# Side-chain changes in an antibody Fv designed against an archaeal IF5A-like protein

The target is an archaeal translation initiation factor 5A-like N-terminal domain-containing protein, possibly just one domain of it.

Target sequence: MKKSAKEIKKDDEILVAGKKCKVLGIEISDIGKHGKSKVRLELLTPENEKLVIIRPDDYPFEVV

Starting Fv: VH: EVQLVQSGAEVKKPGESLKISCKGSGYDFTWSFIGWVRQMPGKGLEWMGMILPKNSDTSYSPSFQGQVTISADKSITTAYLQWSSLKASDTAMYYCARDVVNEYGPYFGPWGQGTLVTVSS VL: DIVMTQTPLSSPVTLGQPASISCRSSQSLLFDDDIASLSWLQQRPGQPPRLLIYKTDIRLSGVPDRFSGSGAGTDFTLKISRVEAEDVGVYYCMQRLFLPYTFGGGTKVEIK

In silico complex, binder last:
């Protein structure tokens, strides 16, 4: 199932770089006068490492 | 133009509390992370943690977890770095920096001018 | 924690000559298509750090084109094609893909 980045919620599991990552947090970042929204995701990898990734708000993720 | 202006230099004694500030302007303060970076005298840079002022979501480097408090007051567009009991080893320059993404990608800047904290007997 | 190793520690350079600074990460900074987390900072004497390059190779507006970044995975390079007096300072690489964010140890560029 696919969701856009802005539809992702805390505790969703999404595929990133072929890994199942748990969403620990989701924030919409202000990108200033350019007017484009970005979504910042804090993820937990299967290796228990925390990642911070940023995608356009319409970016598709595979939700598992 | 985006600016981060920090509070002035501090001279303190061990055991005293301290709260230093970083005031942002020229952007939507609530929607950008503010990070804090330590530079000990003659040393490199160390990321301490960050806060998103909109909801006070805070992350700390493990080295600084429990050692400092990062907070923000969005009504005055200001982030804070705070110690409850200073140690001599806290003597350093402290910078704030905007941790942001723009339409081209993520970057870490601009930086505040720095706040020198000196802790000595 | 990701260790960022910079070489050389010091780079004395004759005015007008090139300088090359290497940064190596302890693990790949490639995660999906998000390799853009590598930044280069400049800290001139007595000044705060200043972002020069982000996303490995994108110069910030106002940064002279004599600065260029390259690399992928674990190996990254900052080049200054012709060093000028204003380029004196310490240069840091920074990763911000994995928490905690980490910096290289710095490379001092100075005029000999």
């Amino acid at each position: 199932m696919k969701k856009s980045a802005k539809e992702i919620k805390k505790d969703d599991e999404i595929l990133v770089a072929g890994k199942k990552c748990k969403v620990l947090g989701i924030e919409i970042s202000d990108i200033g006068k350019h007017g484009k929204s970005k979504v910042r995701l804090e993820l937990l990898t299967p290796e228990n490492e925390k990642l911070v990734i940023i995608r356009p708000d319409d970016y598709p993720f595979e939700v598992v | 133009e985006v600016q981060l202006v920090q509070s002035g230099a501090e001279v303190k004694k061990p055991g005293e509390s301290l709260k230093i500030s970083c005031k942002g302007s020229g952007y939507d303060f609530t929607w950008s992370f503010i990070g804090w970076v330590r530079q000990m005298p003659g040393k490199g840079l160390e990321w301490m943690g960050m806060i998103l002022p909109k909801n006070s979501d805070t992350s700390y480097s493990p080295s600084f977890q429990g050692q400092v408090t990062i907070s923000a007051d969005k009504s005055i567009t200001t982030a804070y770095l705070q110690w409850s009991s200073l140690k001599a080893s806290d003597t350093a320059m402290y910078y704030c920096a905007r941790d942001v993404v723009n339409e081209y990608g993520p970057y870490f800047g601009p930086w505040g001018q720095g706040t020198l904290v000196t802790v000595s007997s | 924690d990701i260790v960022m190793t910079q070489t050389p520690l010091s780079s004395p350079v004759t005015l007008g000559q090139p300088a090359s600074i290497s940064c190596r990460s302890s693990q790949s900074l490639l995660f999906d298509d998000d390799i853009a987390s590598l930044s280069w900072l400049q800290q001139r004497p007595g000044q705060p750090p200043r972002l020069l390059i982000y996303k490995t190779d994108i110069r910030l507006s106002g940064v002279p084109d004599r600065f260029s970044g390259s690399g992928a995975g674990t190996d990254f390079t900052l080049k200054i094609s012709r060093v000028e007096a204003e380029d004196v300072g310490v240069y840091y690489c920074m990763q911000r893909l994995f928490l905690p964010y980490t910096f290289g140890g710095g490379t001092k560029v100075e005029i000999k």

The site combines hydrophobic strand residues (V16, L51, V52, I53, I54), charged neighbours (E27, K38, R40, E42, E49, R55) and a loop spanning S29 to K36. Target residues have no prefix. Binder residues carry H: or L: for the heavy or light chain, each numbered sequentially.

Nothing here is measured: a model predicts the structures, and its assessment of each interface gives the outcomes. Every variant is built from and compared with the working design, the best so far.

## H:D99→Q and L:F31→L

These positions lie in CDR-H3 and CDR-L1. The starting Fv has no reliable placement on the target, so their contacts are unknown. The pair is predicted to impair binding. Placement stays uncertain, leaving no structural explanation.

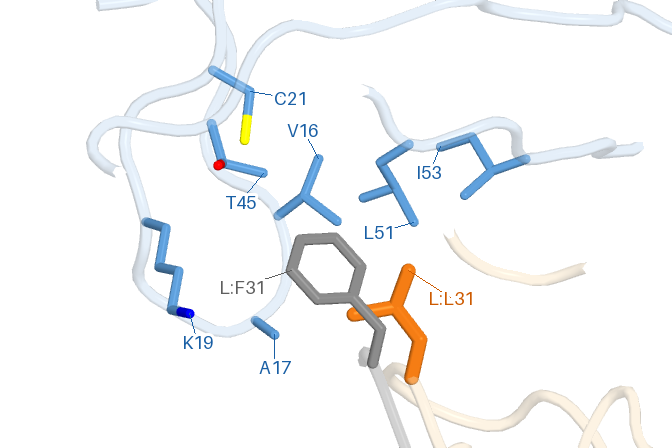
L:F31→L near target V16, A17, L51 and I53, with the old side chain gray, the new one orange and target residues blue. These views use one predicted model apiece and draw its polar contacts as dashes; the discussion ignores those that don't recur across predictions.

## H:F33→E and H:L52→N

Two hydrophobic residues in CDR-H1 and CDR-H2, their partners likewise unknown, become polar. This is predicted to be damaging. Lost nonpolar surface may matter, but there is no dependable pose to check.

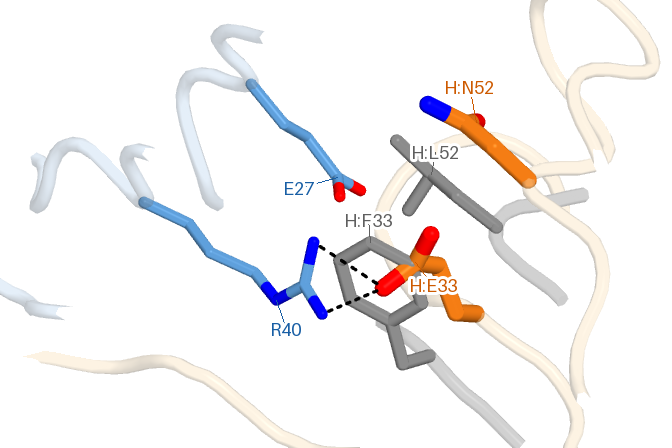
H:F33→E and H:L52→N beside target E27 and R40.

## H:W31→S

A bulky CDR-H1 residue with no assignable contacts shrinks to serine. The change is predicted to improve binding and enters the working design. The Fv now takes a defined position, with H:S31 just grazing E27. Since serine contributes so little, the indole may have been obstructing the approach.

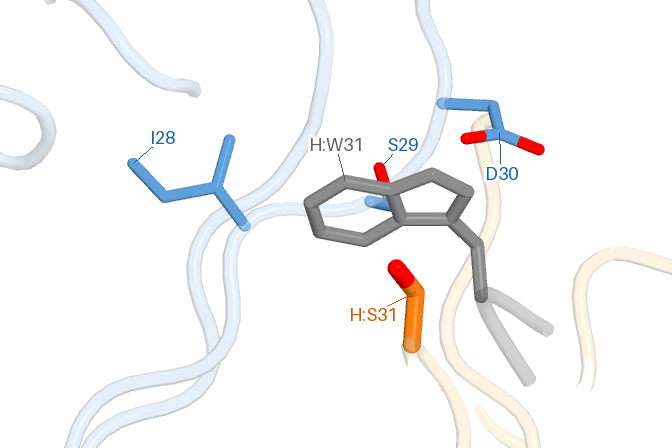
H:W31→S near target I28, S29 and D30.

## H:D99→T and H:V100→L

In CDR-H3, H:D99 holds R40 through a salt bridge and a backbone hydrogen bond, while H:V100 brushes the same arginine. Replacing both is predicted to impair binding. The pose becomes uncertain, perhaps because threonine cannot pair with the charge or leucine crowds the loop.

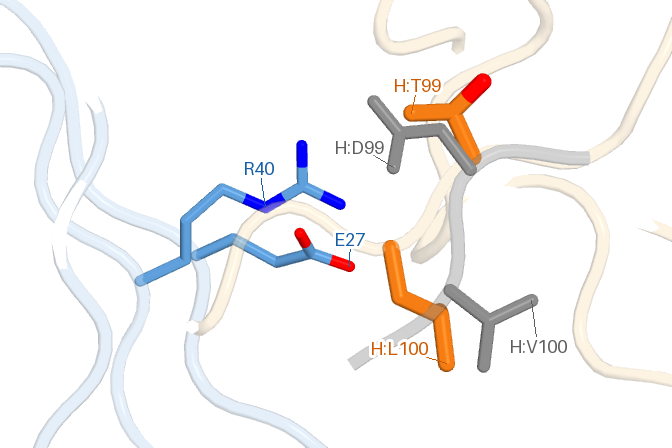
H:D99→T and H:V100→L overlaid on the earlier pose, near target E27 and R40.

## H:M50→D and H:N102→G

H:M50 in CDR-H2 lightly touches R40, and H:N102 in CDR-H3 skims S29 and K38. The changes are predicted to be damaging, and the Fv cannot be placed reliably. Such faint contacts do not explain the result.

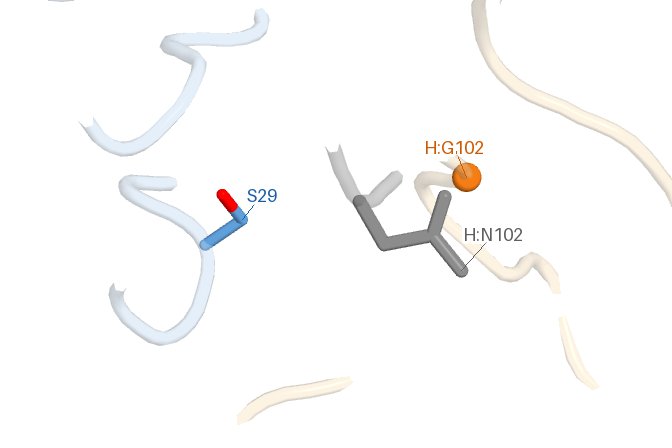
H:N102→G overlaid on the earlier pose, near target S29.

## L:L97→Q and L:F98→M

Both CDR-L3 residues rest against L51, and L:L97 shares a backbone hydrogen bond with V52. Binding is predicted to suffer. No clear pose remains; the more flexible replacements, one of them polar, may cover L51 less well.

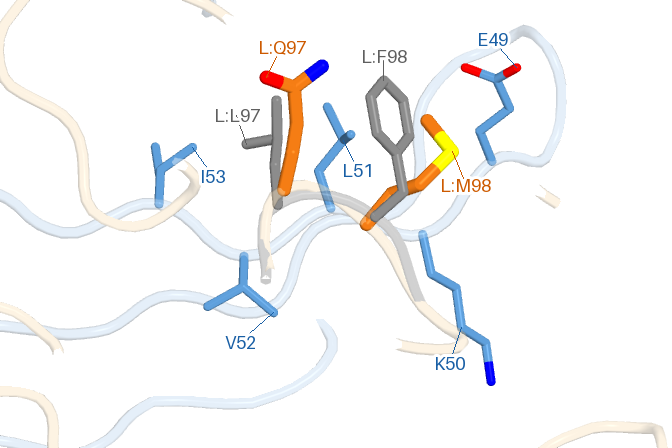
L:L97→Q and L:F98→M overlaid on the earlier pose, along target E49 to I53.

## H:F33→W and H:V101→F

H:F33 lies against E27 and R40, while H:V101 in CDR-H3 meets S29, K38, R40 and I54. Enlarging both is predicted to improve binding greatly, and both changes are carried forward.

H:W33 rests on R40, and H:F101 spans E27, I28, S29, R40 and I54. Elsewhere, L:D34 gains contact with R55, L:D32 leaves A17, H:D57 approaches the like-charged E27, and H:D99 loses both bonds to R40. Aromatic faces suit arginine's flat guanidinium group, so the new packing plausibly outweighs these costs, though neither change can be credited alone.

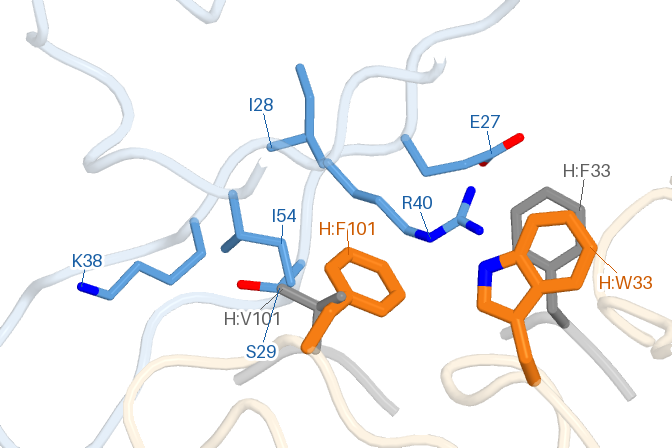
H:F33→W and H:V101→F among target E27, I28, S29, K38, R40 and I54.

## H:L52→F and H:P106→F

H:L52 contacts E27, and H:P106 in CDR-H3 contacts I54. The two phenylalanines are predicted to be advantageous and join the working design.

Each keeps its predecessor's partner. H:F101 adds K38, H:Y104 adds G32, and L:D32 hydrogen-bonds to the A17 backbone, although L:D34 stops packing against R55. Together, the larger rings may fill space and seat neighbouring loops more closely.

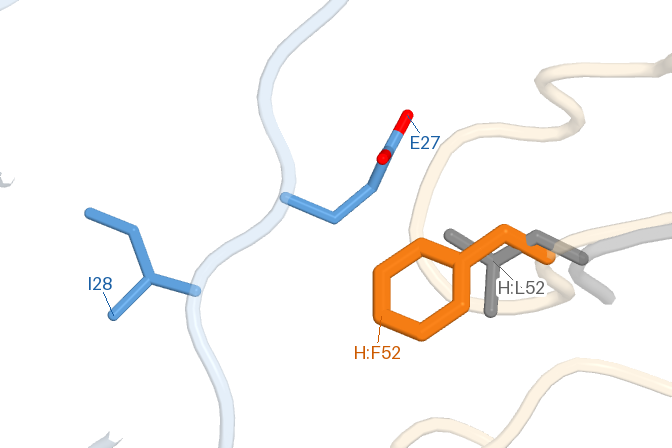
H:L52→F beside target E27 and I28.

## H:M50→H and H:F106→M

H:M50 sits at the fringe of R40, and H:F106 covers I54. This pair is predicted to impair binding. Both replacements keep the same partners, so the contacts offer no clear reason.

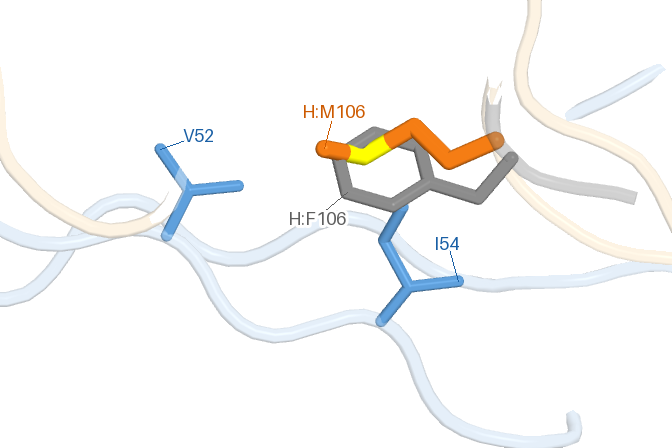
H:F106→M near target V52 and I54.

## L:F31→D and L:L99→G

L:F31 covers V16, A17, L51 and I53. In CDR-L3, L:L99 leans on E42 and V52 and pairs with the K50 backbone. The changes are predicted to be severely damaging, with no trustworthy pose left. Either could be responsible: aspartate brings charge to a hydrophobic patch, while glycine removes packing and loosens the backbone.

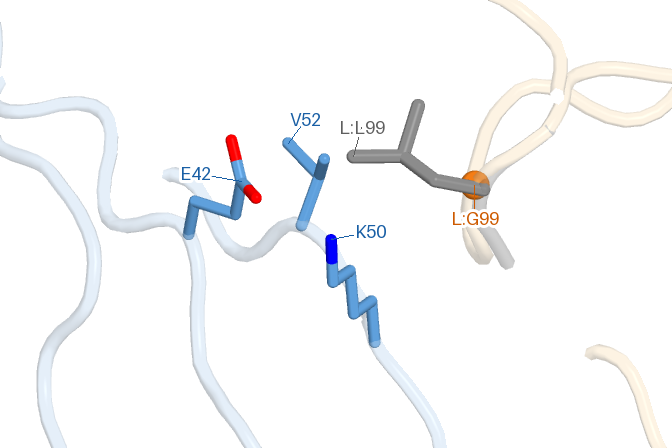
L:L99→G overlaid on the earlier pose, near target E42, K50 and V52.

## L:R96→D and L:L97→F

In CDR-L3, L:R96 only grazes V52, whereas L:L97 engages L51 and the V52 backbone. This combination is predicted to impair binding sharply. The model no longer settles on a placement, possibly because charge reversal or added bulk distorts the loop's fit along the strand.

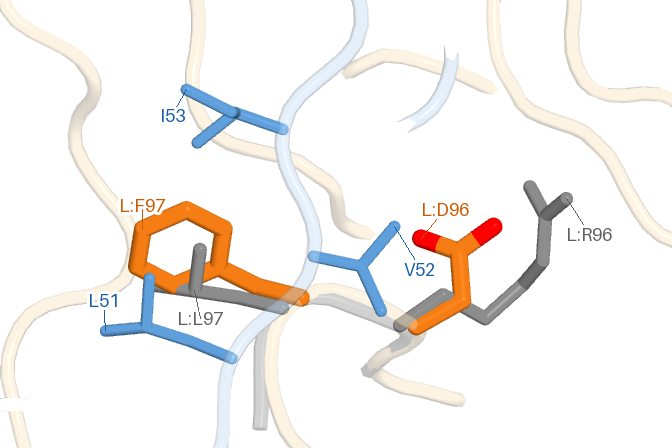
L:R96→D and L:L97→F overlaid on the earlier pose, near target L51, V52 and I53.

## H:D28→Y and H:F101→W

H:D28 in CDR-H1 lies near the similarly acidic D30. H:F101 touches E27, I28, S29, K38, R40 and I54. A large loss of binding is predicted. H:Y28 finds no consistent partner, H:W101 retains only R40 and I54, and hydrogen bonds from H:E103 to H34 and L:Y101 to R40 disappear. The indole may be too large for this space.

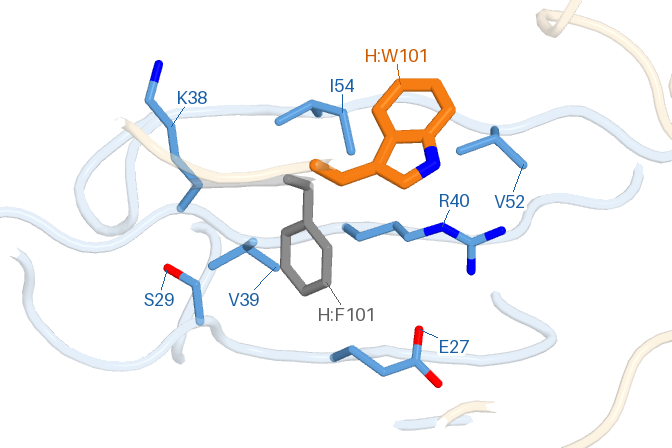
H:F101→W among target E27, S29, K38, R40 and I54.

## H:Y104→P and L:D32→Y

H:Y104 in CDR-H3 lies against G32 and K33, hydrogen-bonding to the latter's backbone. L:D32 in CDR-L1 touches V16 and A17, bonds to the A17 backbone and forms a salt bridge with R55. Replacing them is predicted to be highly damaging.

H:P104 scarcely reaches K33, and L:Y32 keeps the packing without the polar bonds. H:E103 loses G32 and H34, and L:L97 loses L51. New contacts from H:D28 and H:S31 to D30, and from H:N102 to S29, apparently cannot offset disruption on both chains.

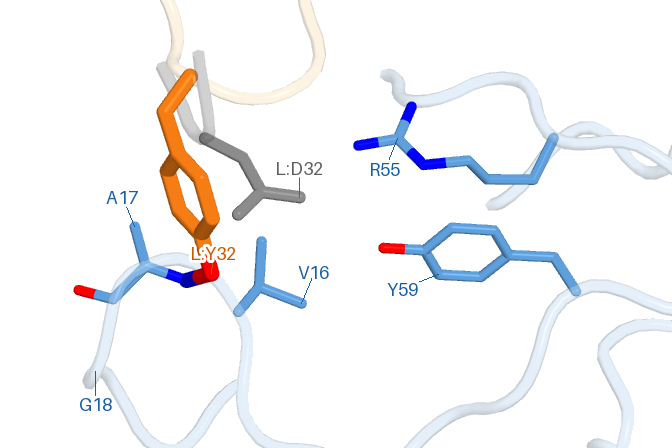
L:D32→Y near target V16, A17, R55 and Y59.

## H:D28→K

The aspartate near target D30 becomes positively charged. This is predicted to be tolerated, with binding about unchanged, so the working design keeps H:D28. H:K28 packs against D30 and forms a salt bridge. The attraction may merely repay the cost of shedding water and ordering a flexible lysine.

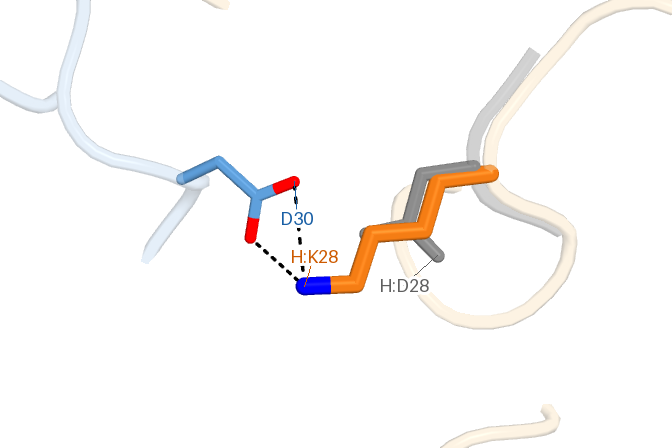
H:D28→K beside target D30.

## H:W33→L and L:Q27→F

In the working design, H:W33 contacts E27 and R40, and L:Q27 in CDR-L1 hydrogen-bonds to E49. The pair is predicted to impair binding severely, and the pose becomes unreliable. Leucine lacks an aromatic face and phenylalanine lacks an amide, so either loss could contribute.

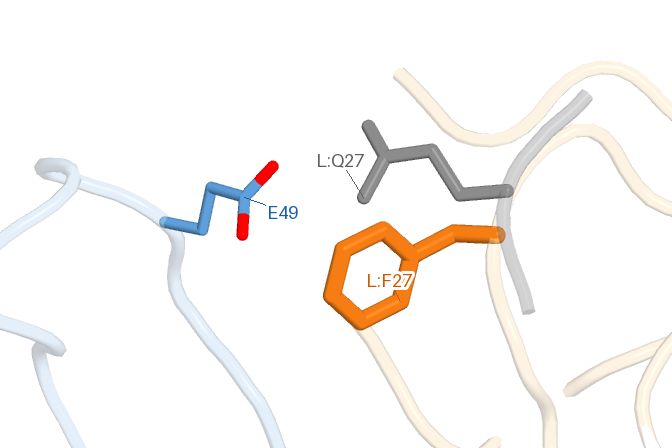
L:Q27→F overlaid on the earlier pose, near target E49.

## L:L97→D

The leucine that meets L51 and the V52 backbone now changes alone. Aspartate is predicted to be very damaging. It makes no lasting contact, and the Fv shifts: H:Y104 loses G32, L:F31 loses I53, and L:D32 loses its bond to A17. This position seems to need a moderately sized hydrophobic residue, which also fits the paired variants containing glutamine or phenylalanine.

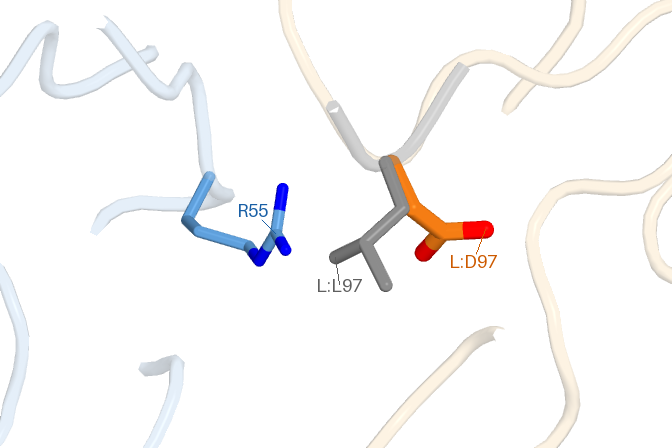
L:L97→D with target R55, the old binder overlaid on the new pose.

## H:E103→N

H:E103 in CDR-H3 touches G32 and K36 and hydrogen-bonds to H34. The change is predicted to impair binding. H:N103 bonds only to the K36 backbone, while H:Y104 loses its G32 contact and its bond to K33. Glutamate's reach and charge probably help hold both residues against this lysine-bearing loop.

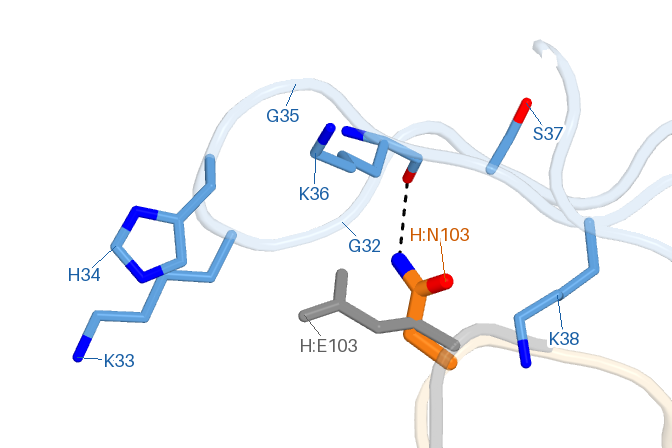
H:E103→N along target G32 to K38.

## H:D57→Y and L:D32→W

H:D57 in CDR-H2 sits near the like-charged E27, while L:D32 engages V16, A17 and R55. These changes are predicted to be damaging. H:Y57 hydrogen-bonds to E42, and L:W32 spreads over V16, A17, R55, Y59 and F61. However, L:D32's salt bridge and hydrogen bond are gone, and H:Y104 loses G32. As with tyrosine at L:32, packing may be a poor substitute for those polar bonds.

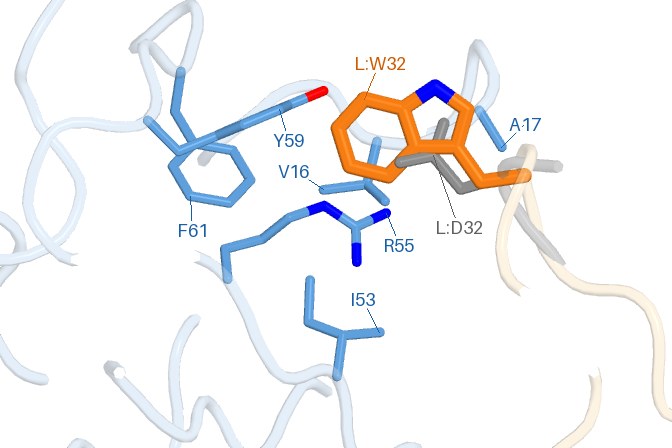
L:D32→W among target V16, A17, R55, Y59 and F61.

## The resulting design

The best design carries H:W31→S, H:F33→W, H:L52→F, H:V101→F and H:P106→F, with the light chain unchanged. Its interface is confidently modelled, and it is predicted to bind far better than the start.

Final Fv: VH: EVQLVQSGAEVKKPGESLKISCKGSGYDFTSSWIGWVRQMPGKGLEWMGMIFPKNSDTSYSPSFQGQVTISADKSITTAYLQWSSLKASDTAMYYCARDVFNEYGFYFGPWGQGTLVTVSS VL: DIVMTQTPLSSPVTLGQPASISCRSSQSLLFDDDIASLSWLQQRPGQPPRLLIYKTDIRLSGVPDRFSGSGAGTDFTLKISRVEAEDVGVYYCMQRLFLPYTFGGGTKVEIK

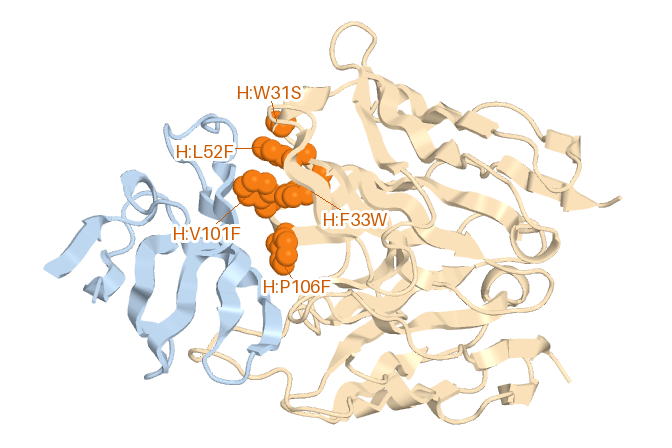
The final complex, with the target pale blue, the binder pale orange and side chains that differ from the start as orange spheres.

## What this target wants

The predictions favor aromatic heavy-chain residues over E27, R40 and I54: tryptophan at H:33 and phenylalanine at H:52, H:101 and H:106, although these were introduced in pairs. They also favor a small residue at H:31, and glutamate at H:103 with tyrosine at H:104 against the G32 to K36 loop.

On the light chain, they favor hydrophobic cover for L51 to I53 from L:F31, L:L97, L:F98 and L:L99, with CDR-L3 backbone bonds to K50 and V52. Polar partners complete the modelled interface: L:D32 and L:D34 for R55, L:Q27 for E49, and L:Y101 for R40.

Single changes argue against tryptophan at H:31, asparagine at H:103 and especially aspartate at L:97. Paired changes also caution against tryptophan at H:101, charge at L:31 and aromatics at L:32. An added salt bridge to D30 brings no predicted gain, so a new contact needs to be judged by how the whole interface responds.